# A nanobody against SpoVG, mutation by mutation

The target was the putative septation protein SpoVG of Heliobacterium modesticaldum: MTITDVRVRKVNLEGKMKAIVSVTFDNAFVVHDVKVVEGQKGLFVAMPSRRTPEGEYRDIAHPISAKAREQISVAVLNAYQEALASAIA

The starting nanobody, numbered sequentially rather than by an antibody scheme, was: QVQLQESGGGLVQPGGSLRLSCAASGFTAENSYMYWVRQAPEKGLEWVSTIYRSDGPTYYKDSVKGRFTVSRDNAKNTLYLQMNSLKPEDAAQYYCATAVRRNGRSRFYRGQGTQVTVSS

The two are predicted to dock like this:
Amino acid sequence: MTITDVRVRKVNLEGKMKAIVSVTFDNAFVVHDVKVVEGQKGLFVAMPSRRTPEGEYRDIAHPISAKAREQISVAVLNAYQEALASAIA
Amino acid sequence: QVQLQESGGGLVQPGGSLRLSCAASGFTAENSYMYWVRQAPEKGLEWVSTIYRSDGPTYYKDSVKGRFTVSRDNAKNTLYLQMNSLKPEDAAQYYCATAVRRNGRSRFYRGQGTQVTVSS
């Protein structure tokens, strides 16, 4: 599967959740609510999740291979950085 | 007062190298992100690289990955961009930028830039 579009829907300048992103695969399938989050070791990508009644978070969609996880992370973080560059101007 | 000043640009042949510097003042380096962005004539700003703190992760635009290295020296409060294997498409005005937190909101600052020209 190939990432064919990455769209930054919202950029937040406050708090640790920095962006909301949509990722399209093979021009055919989109995952919404992918997030860029600031952690202690820098930025990371969080997959869309929901809170269970027990208070835990469970991903609605997630990569199942290290290759897919790396592809999504790189594409999303780069798209976020590009969106920030436009805001710096 | 946040101030950023880039230097180290110049004329270089394709395949050559340059090291850009960005002298920074007026903010604390701890937990800050610093960025290199560039602008070719009649184009918008393009993100090049990001570094989180002096020891944190680095991020690179795909077209420069493996050729450019971002670093910073907290003792000198200076950001660097080592550019190797330069290509004509790398020619641009290069700016450093930072995000500084004020009242819980990030505010961005950038310098005046330094010109990189790549020609045979």
């Amino acid at each position: 599967m190939t990432i064919t579009d990455v769209r930054v829907r919202k950029v937040n300048l406050e708090g640790k959740m920095k962006a909301i992103v949509s990722v399209t695969f093979d021009n055919a399938f989109v995952v919404h609510d992918v997030k860029v989050v600031e952690g202690q070791k820098g930025l990371f990508v969080a997959m869309p999740s929901r809170r269970t009644p027990e208070g835990e978070y469970r991903d609605i969609a997630h990569p199942i291979s290290a290759k897919a996880r790396e592809q999504i992370s790189v594409a999303v973080l780069n798209a976020y950085q590009e969106a920030l560059a436009s805001a710096i101007a | 007062q946040v101030q950023l000043q880039e230097s180290g640009g110049g004329l270089v042949q394709p395949g050559g190298s340059l090291r850009l510097s960005c002298a920074a003042s007026g903010f604390t380096a701890e937990n800050s992100y610093m960025y290199w962005v560039r602008q070719a004539p009649e184009k918008g700003l393009e993100w090049v690289s990001t570094i989180y703190r002096s020891d944190g992760p680095t991020y690179y635009k795909d077209s420069v990955k493996g050729r450019f290295t971002v670093s910073r020296d907290n003792a000198k409060n200076t950001l660097y961009l080592q550019m190797n294997s330069l290509k004509p498409e790398d020619a641009a005005q290069y700016y450093c930028a930072t995000a500084v937190r004020r009242n819980g909101r990030s505010r961005f600052y950038r310098g005046q830039g330094t010109q990189v020209t790549v020609s045979s």

The site on the target comprised a helix bearing Q81, E82, L84 and I88, a hairpin from E38 to L43, and a loop bearing L13 and E14. Every structure and outcome here came from computation, with no binding experiment behind it. Each variant was built on the best design so far, called the template.

## CDR3 and position 35, from target loop to helix

The first variant was R101E+R102E+S106G+F108P. Binder R101 had paired with target E38 while lying near K18, and R102 had no steady contact. S106 had hydrogen-bonded to the target's L13 backbone, and F108 had covered L13, L84 and I88.

It ranked slightly better and became the template. E101 now rested on target E14, G106 made a backbone hydrogen bond to that residue, and P108 retained L13 and I88, while E102 stayed free. Relieving repulsion from target K18 may have helped, but no mutation was isolated.

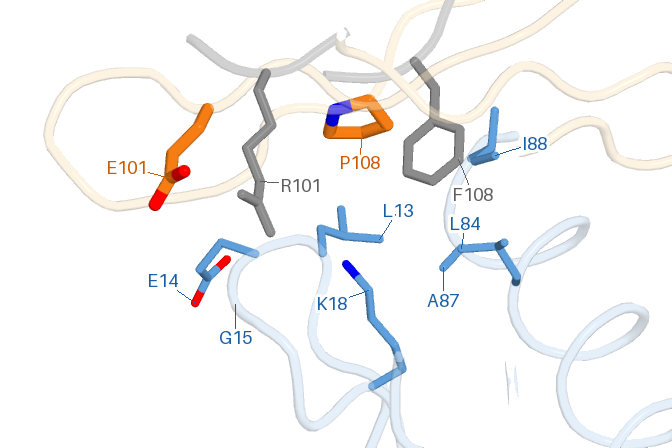
F108P and R101E near target L13, E14, K18 and I88, with old side chains gray, new ones orange and target residues blue. These views use one predicted model apiece and draw its polar contacts as dashes; the text counts only contacts that most of the models share.

Y35W+Y52H+G106N+Y109D changed the binder's contacts with target L84 and I88 (Y35), G42 and L43 (Y52) and E14 (G106), plus a tyrosine grazing I88. Predicted affinity was lower. W35 kept the helix contacts and N106 added loop contacts, but H52 traded target L43 for E38, and D109 had no steady partner. Lost hydrophobic packing may have outweighed the gains.

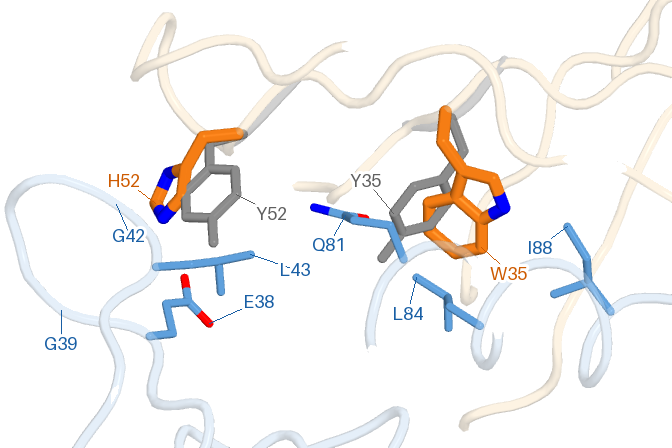
Y52H and Y35W beside target E38, G42, L43, L84 and I88.

G106A added a methyl group where the binder's backbone bonded to target E14. It ranked worse. The bond survived and A106 touched target L13 and E14, but binder E101 lost its contact with E14, suggesting that glycine suited this loop arrangement.

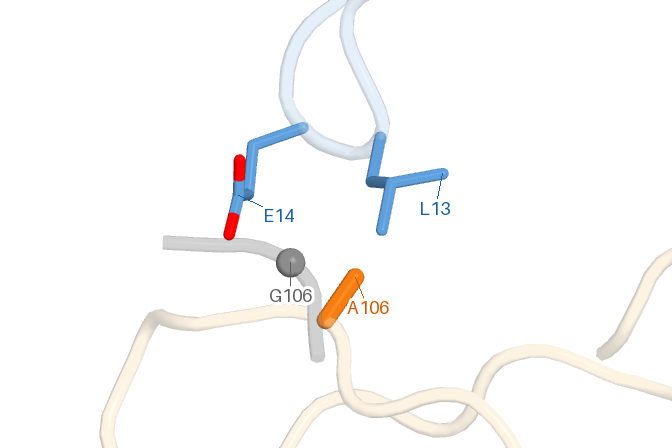
G106A beside target L13 and E14.

Y35I replaced the CDR1 ring lying on target L84 and I88. The modelled interface improved, and the mutation was carried forward. I35 sat against target A85 and I88, while binder Y33 gained I88 and a hydrogen bond to the L13 backbone. The smaller side chain probably let its neighbors settle differently.

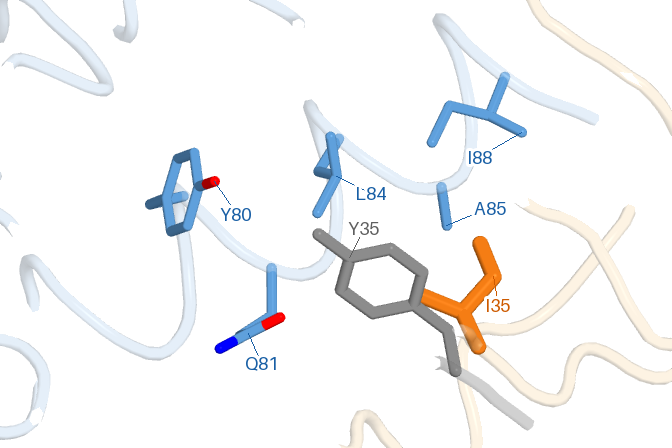
Y35I against target L84, A85 and I88.

## Around the target's hydrophobic patch

Y33Q+I35Q+A99W altered the binder's cover of target L13, L84 and I88 (Y33), A85 and I88 (I35), and L13 (A99). It was predicted to bind far more weakly. Both glutamines hydrogen-bonded to target Q81 and W99 spread over the patch, but binder K61 lost its salt bridge to target E82. Polar side chains may have been poor substitutes on this greasy surface.

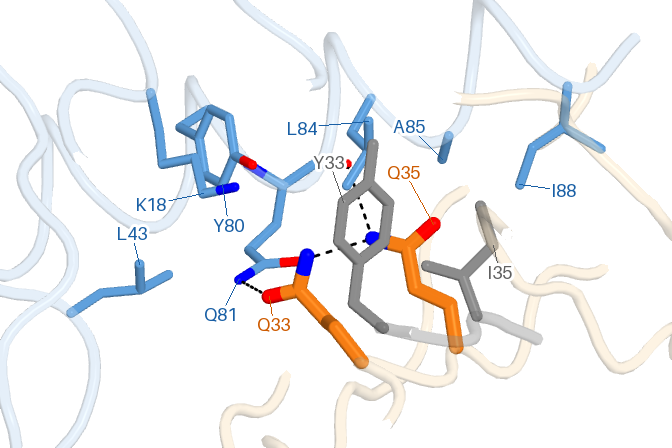
I35Q and Y33Q near target Q81, L84, A85 and I88.

In Y33F+A97Y+G104K+G106W, binder Y33 lost the hydroxyl available to the target's L13 backbone. A97 had grazed target I88, G104 had grazed E14, and G106 had bonded to E14. The variant ranked far worse. No reliable binding arrangement emerged, so crowding by the three enlarged residues remained a guess.

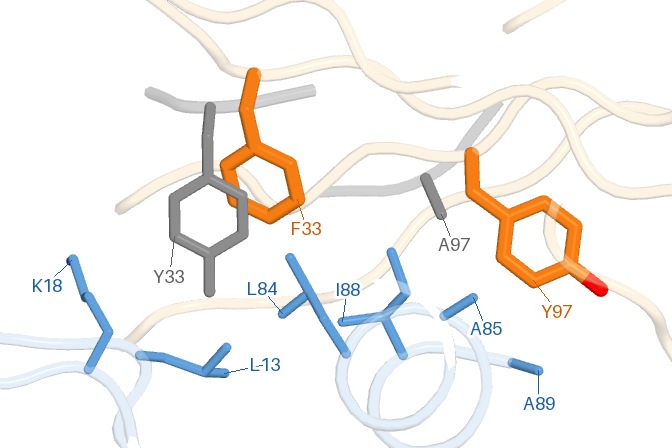
Y33F and A97Y with target L13, L84 and I88.

Y33M+Y52S+R53I+A99I changed the same patch-covering positions, 33 and 99, along with CDR2, where Y52 had contacted target L43 and Y80, and R53 had paired with E38. Predicted affinity was about the same, and the template stayed. M33, S52 and I53 only brushed the target, while I99 reached L13, L84 and I88, perhaps compensating.

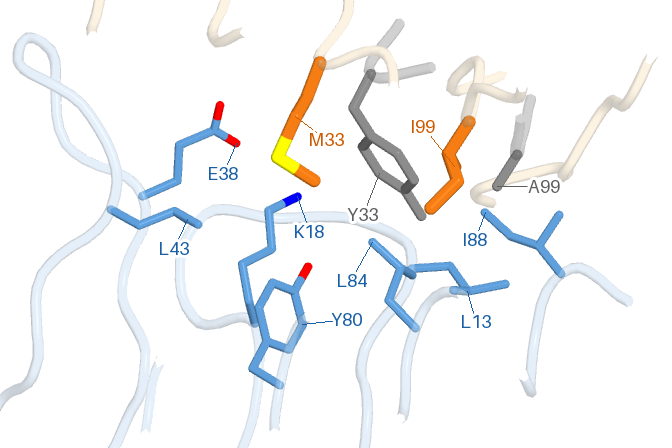
Y33M and A99I near target L13, L43, L84 and I88.

P108I replaced the CDR3 proline resting on target I88. The modelled interface deteriorated sharply. Although I108 touched target L13, A87 and I88, binder Y33 shifted off I88 and lost its bond to L13. Proline may have held a loop shape that branched isoleucine disturbed; size alone seemed an unlikely cause, given the original phenylalanine.

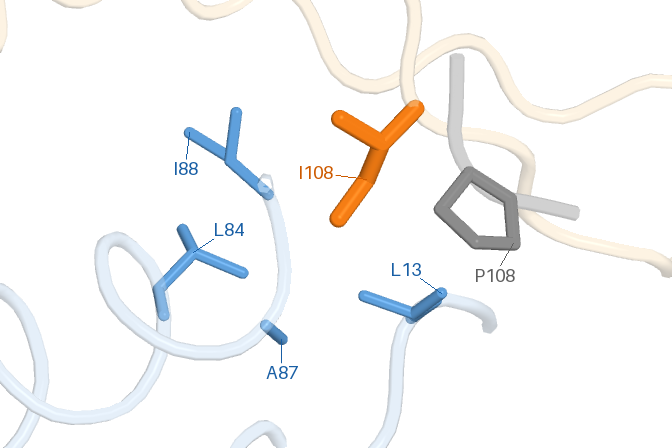
P108I beside target L13, A87 and I88.

Y109M changed the adjacent residue, which only skimmed target I88. It ranked worse. Methionine skimmed the same spot, and the contacts offered no clear explanation.

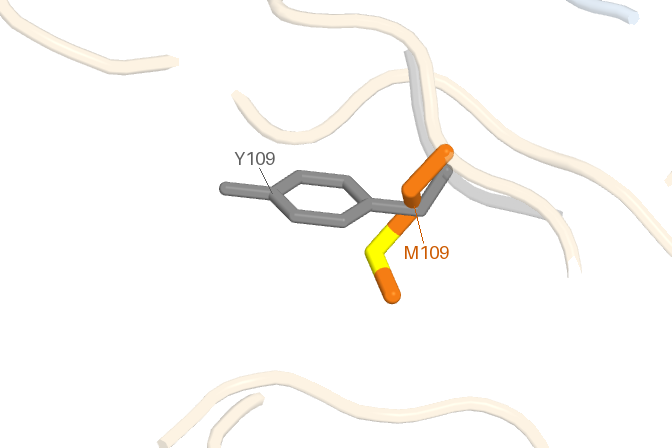
Y109M, with no target residue close enough to draw.

Y33W+A99M+R105H enlarged two binder residues lying on target L13 and replaced an arginine grazing E14. Predicted affinity was much lower. M99 touched target L13 and I88 and H105 bonded to E14, but W33 moved to K18, E38 and L43. Binder Y59 lost its hydrogen bond to L43, possibly because the indole crowded the hairpin.

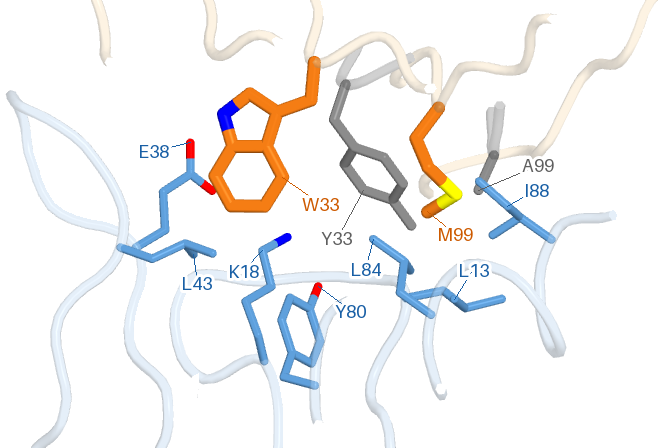
Y33W and A99M among target L13, K18, E38, L43 and I88.

## CDR1 and CDR2, between helix and hairpin

Y52F removed the hydroxyl from a residue that lay on target L43 and hydrogen-bonded to Y80. It was predicted to be tolerated, without displacing the template. F52 lay on target E38 and L43, so the hydrogen bond appeared dispensable here.

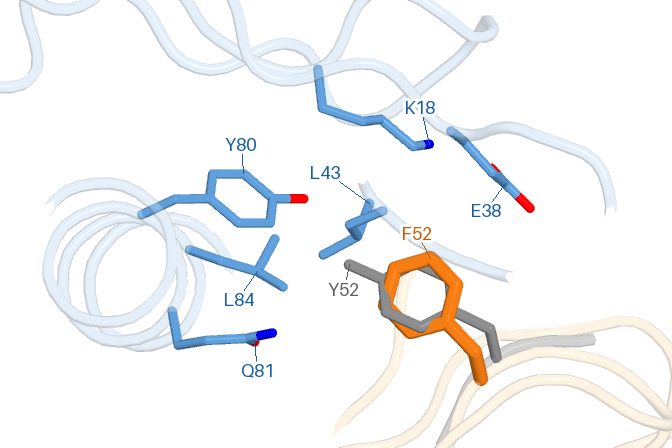
Y52F near target E38, L43 and Y80.

Y33M+Y52A+R53S+G106A changed binder residues engaging, respectively, the target's hydrophobic patch, L43 and Y80, E38, and E14. The ranking hardly moved, and the template stayed. A52 and S53 lost steady contact, M33 covered target L84 and I88, and A106 kept its bond to E14. The earlier cost of G106A was apparently offset or dependent on its surroundings.

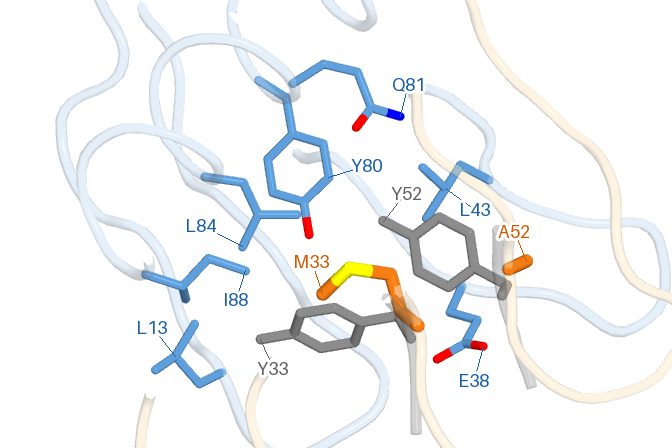
Y33M and Y52A near target L43, Y80, L84 and I88.

Y33W+I35L+R53N+G106K replaced both CDR1 residues on the target helix, along with the binder's partners for E38 and E14. This combination was predicted to be damaging. W33 and L35 stayed on the helix and K106 on the loop, but N53 disengaged and binder Y59 lost target L43. A loosened hold on the hairpin was a plausible cause.

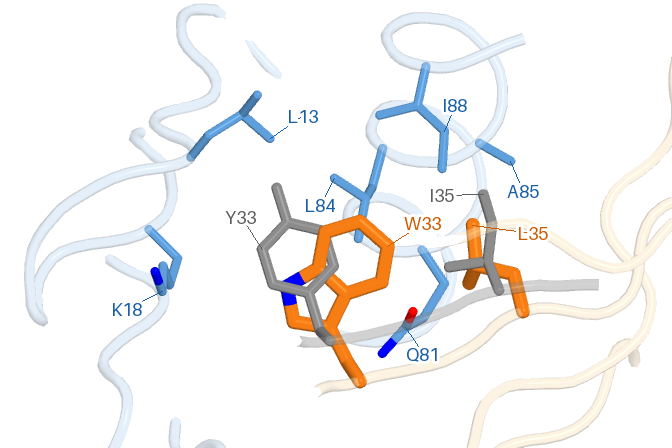
W33 and L35, from Y33W and I35L, beside target L84, A85 and I88.

Y33M+I35Y+N103D replaced the tyrosine on target L13, L84 and I88, restored a ring where I35 met A85 and I88, and changed a CDR3 residue without steady contact. Predicted affinity was higher, and this became the template.

M33 lay on target L43, Y35 covered L84 and I88, and D103 stayed free. Binder Y52 gained hydrogen bonds to the backbone of target G39 and G42. Since isoleucine had beaten tyrosine at 35 alongside Y33, the two positions may have been coupled, with one ring fitting better than two. A contribution from D103 could not be excluded.

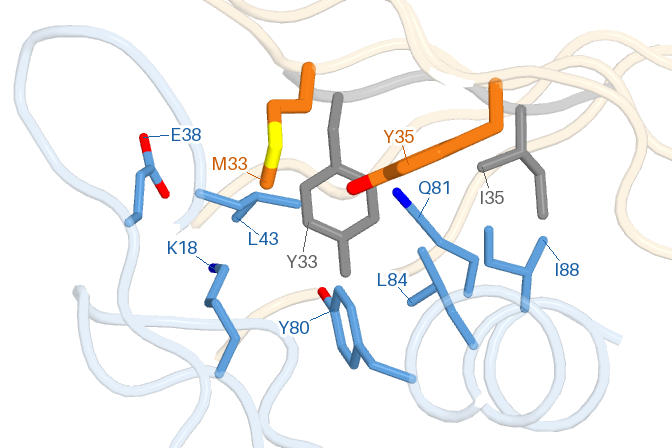
Y33M and I35Y near target L43, L84 and I88.

## Along the target's loop and hairpin turn

E101R reversed the charge of a residue that touched target E14 and bonded to the G15 backbone. Predicted affinity was essentially unchanged, and E101 stayed. R101 still touched E14, although binder G106 lost its bond there. Charge at 101 seemed to matter little in this template.

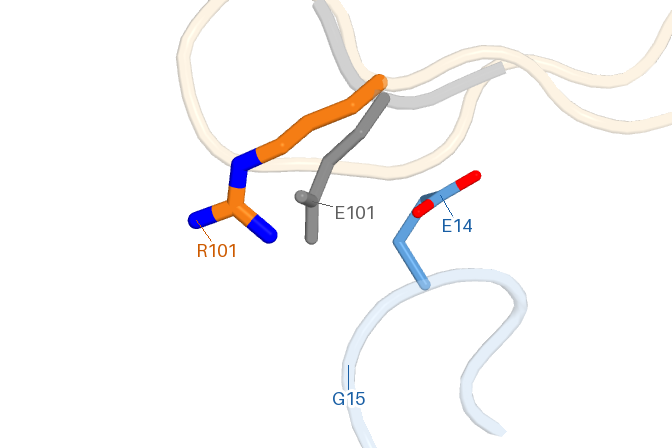
E101R beside target E14 and G15.

In A29F+P57T+A99V, binder A29 had no steady partner, P57 had rested on target G42, and A99 on L13. The variant ranked about level and was not adopted. F29 stayed free, V99 kept L13, and T57 hydrogen-bonded to the target's K41 backbone, a gain perhaps cancelled by binder Y35 losing I88.

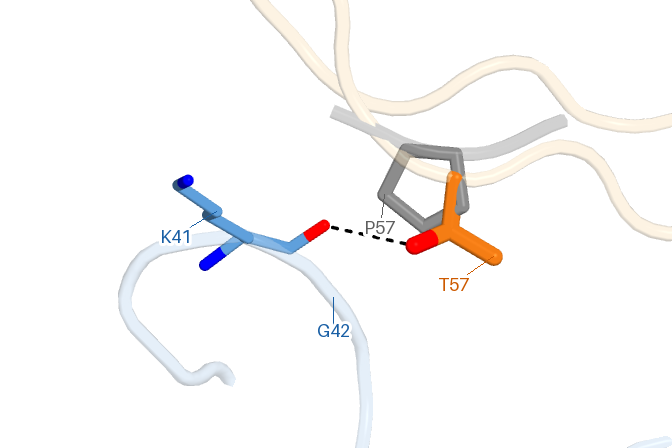
P57T beside target K41 and G42.

P57A changed only that proline on target G42. It was predicted to be neutral, leaving the template in place. A57 made a backbone-to-backbone hydrogen bond with target K41, plausibly through the amide hydrogen that proline lacks, while binder Y35 again lost I88.

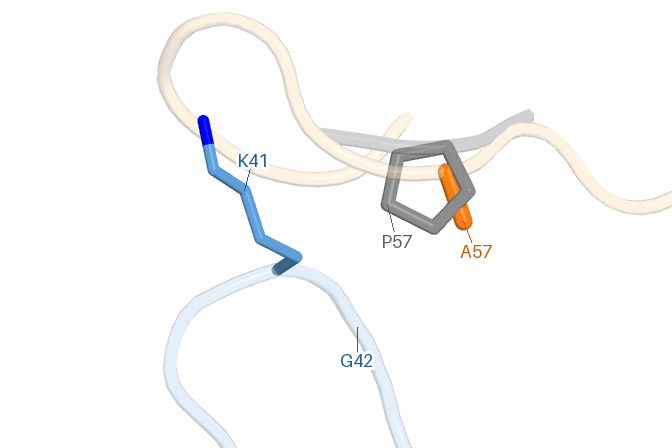
P57A beside target K41 and G42.

Y59I+G104R+P108Y replaced the tyrosine bonded to the target's L43 backbone, a glycine grazing E14, and the proline on L13 and I88. It ranked far worse, and the nanobody could not be placed with confidence. Losing either the Y59 bond or the proline's constraint could have been responsible.

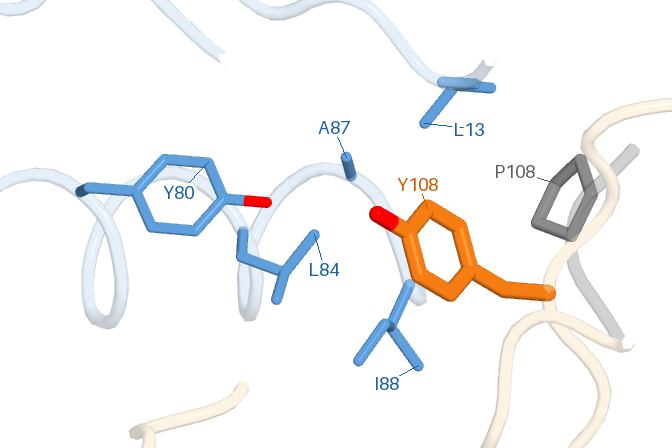
P108Y with target L13, L84, A87 and I88.

## The whole interface

The best design carried Y33M+R101E+R102E+N103D+S106G+F108P, with position 35 back at tyrosine. It ranked far better than the start and had a confidently predicted interface.

Its sequence was: QVQLQESGGGLVQPGGSLRLSCAASGFTAENSMMYWVRQAPEKGLEWVSTIYRSDGPTYYKDSVKGRFTVSRDNAKNTLYLQMNSLKPEDAAQYYCATAVEEDGRGRPYRGQGTQVTVSS

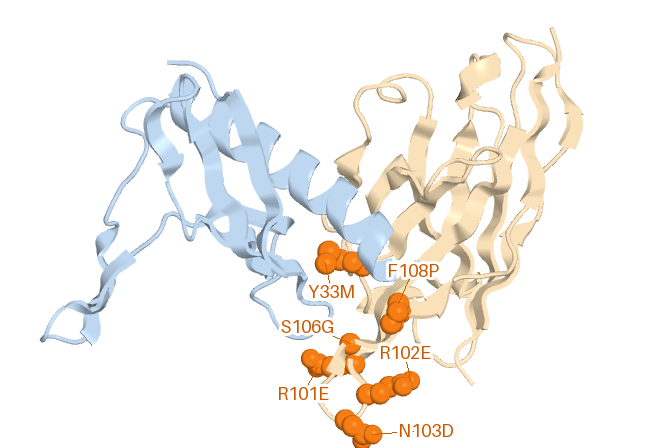
The final complex, with the target pale blue, the binder pale orange and side chains that differ from the start as orange spheres.

The predictions favored hydrophobic cover of target L13, L84 and I88, supplied by binder Y35, compact A97 and A99, and P108, with flexible M33 alongside on target L43. At the hairpin, binder Y52, R53 and Y59 hydrogen-bonded to the target backbone, although 52 and 53 had proved replaceable in an earlier template. Binder W47, T50 and K61, never varied, held target Q81 and E82, and G106 suited the loop at E14.

The predictions argued against isoleucine at 108, methionine at 109 and, on its own, alanine at 106. Tryptophan at 33 and paired glutamines at 33 and 35 were also disfavored, though seen only with other mutations. Extra contacts from one side chain were no guarantee of higher predicted affinity, especially when its neighbors lost theirs.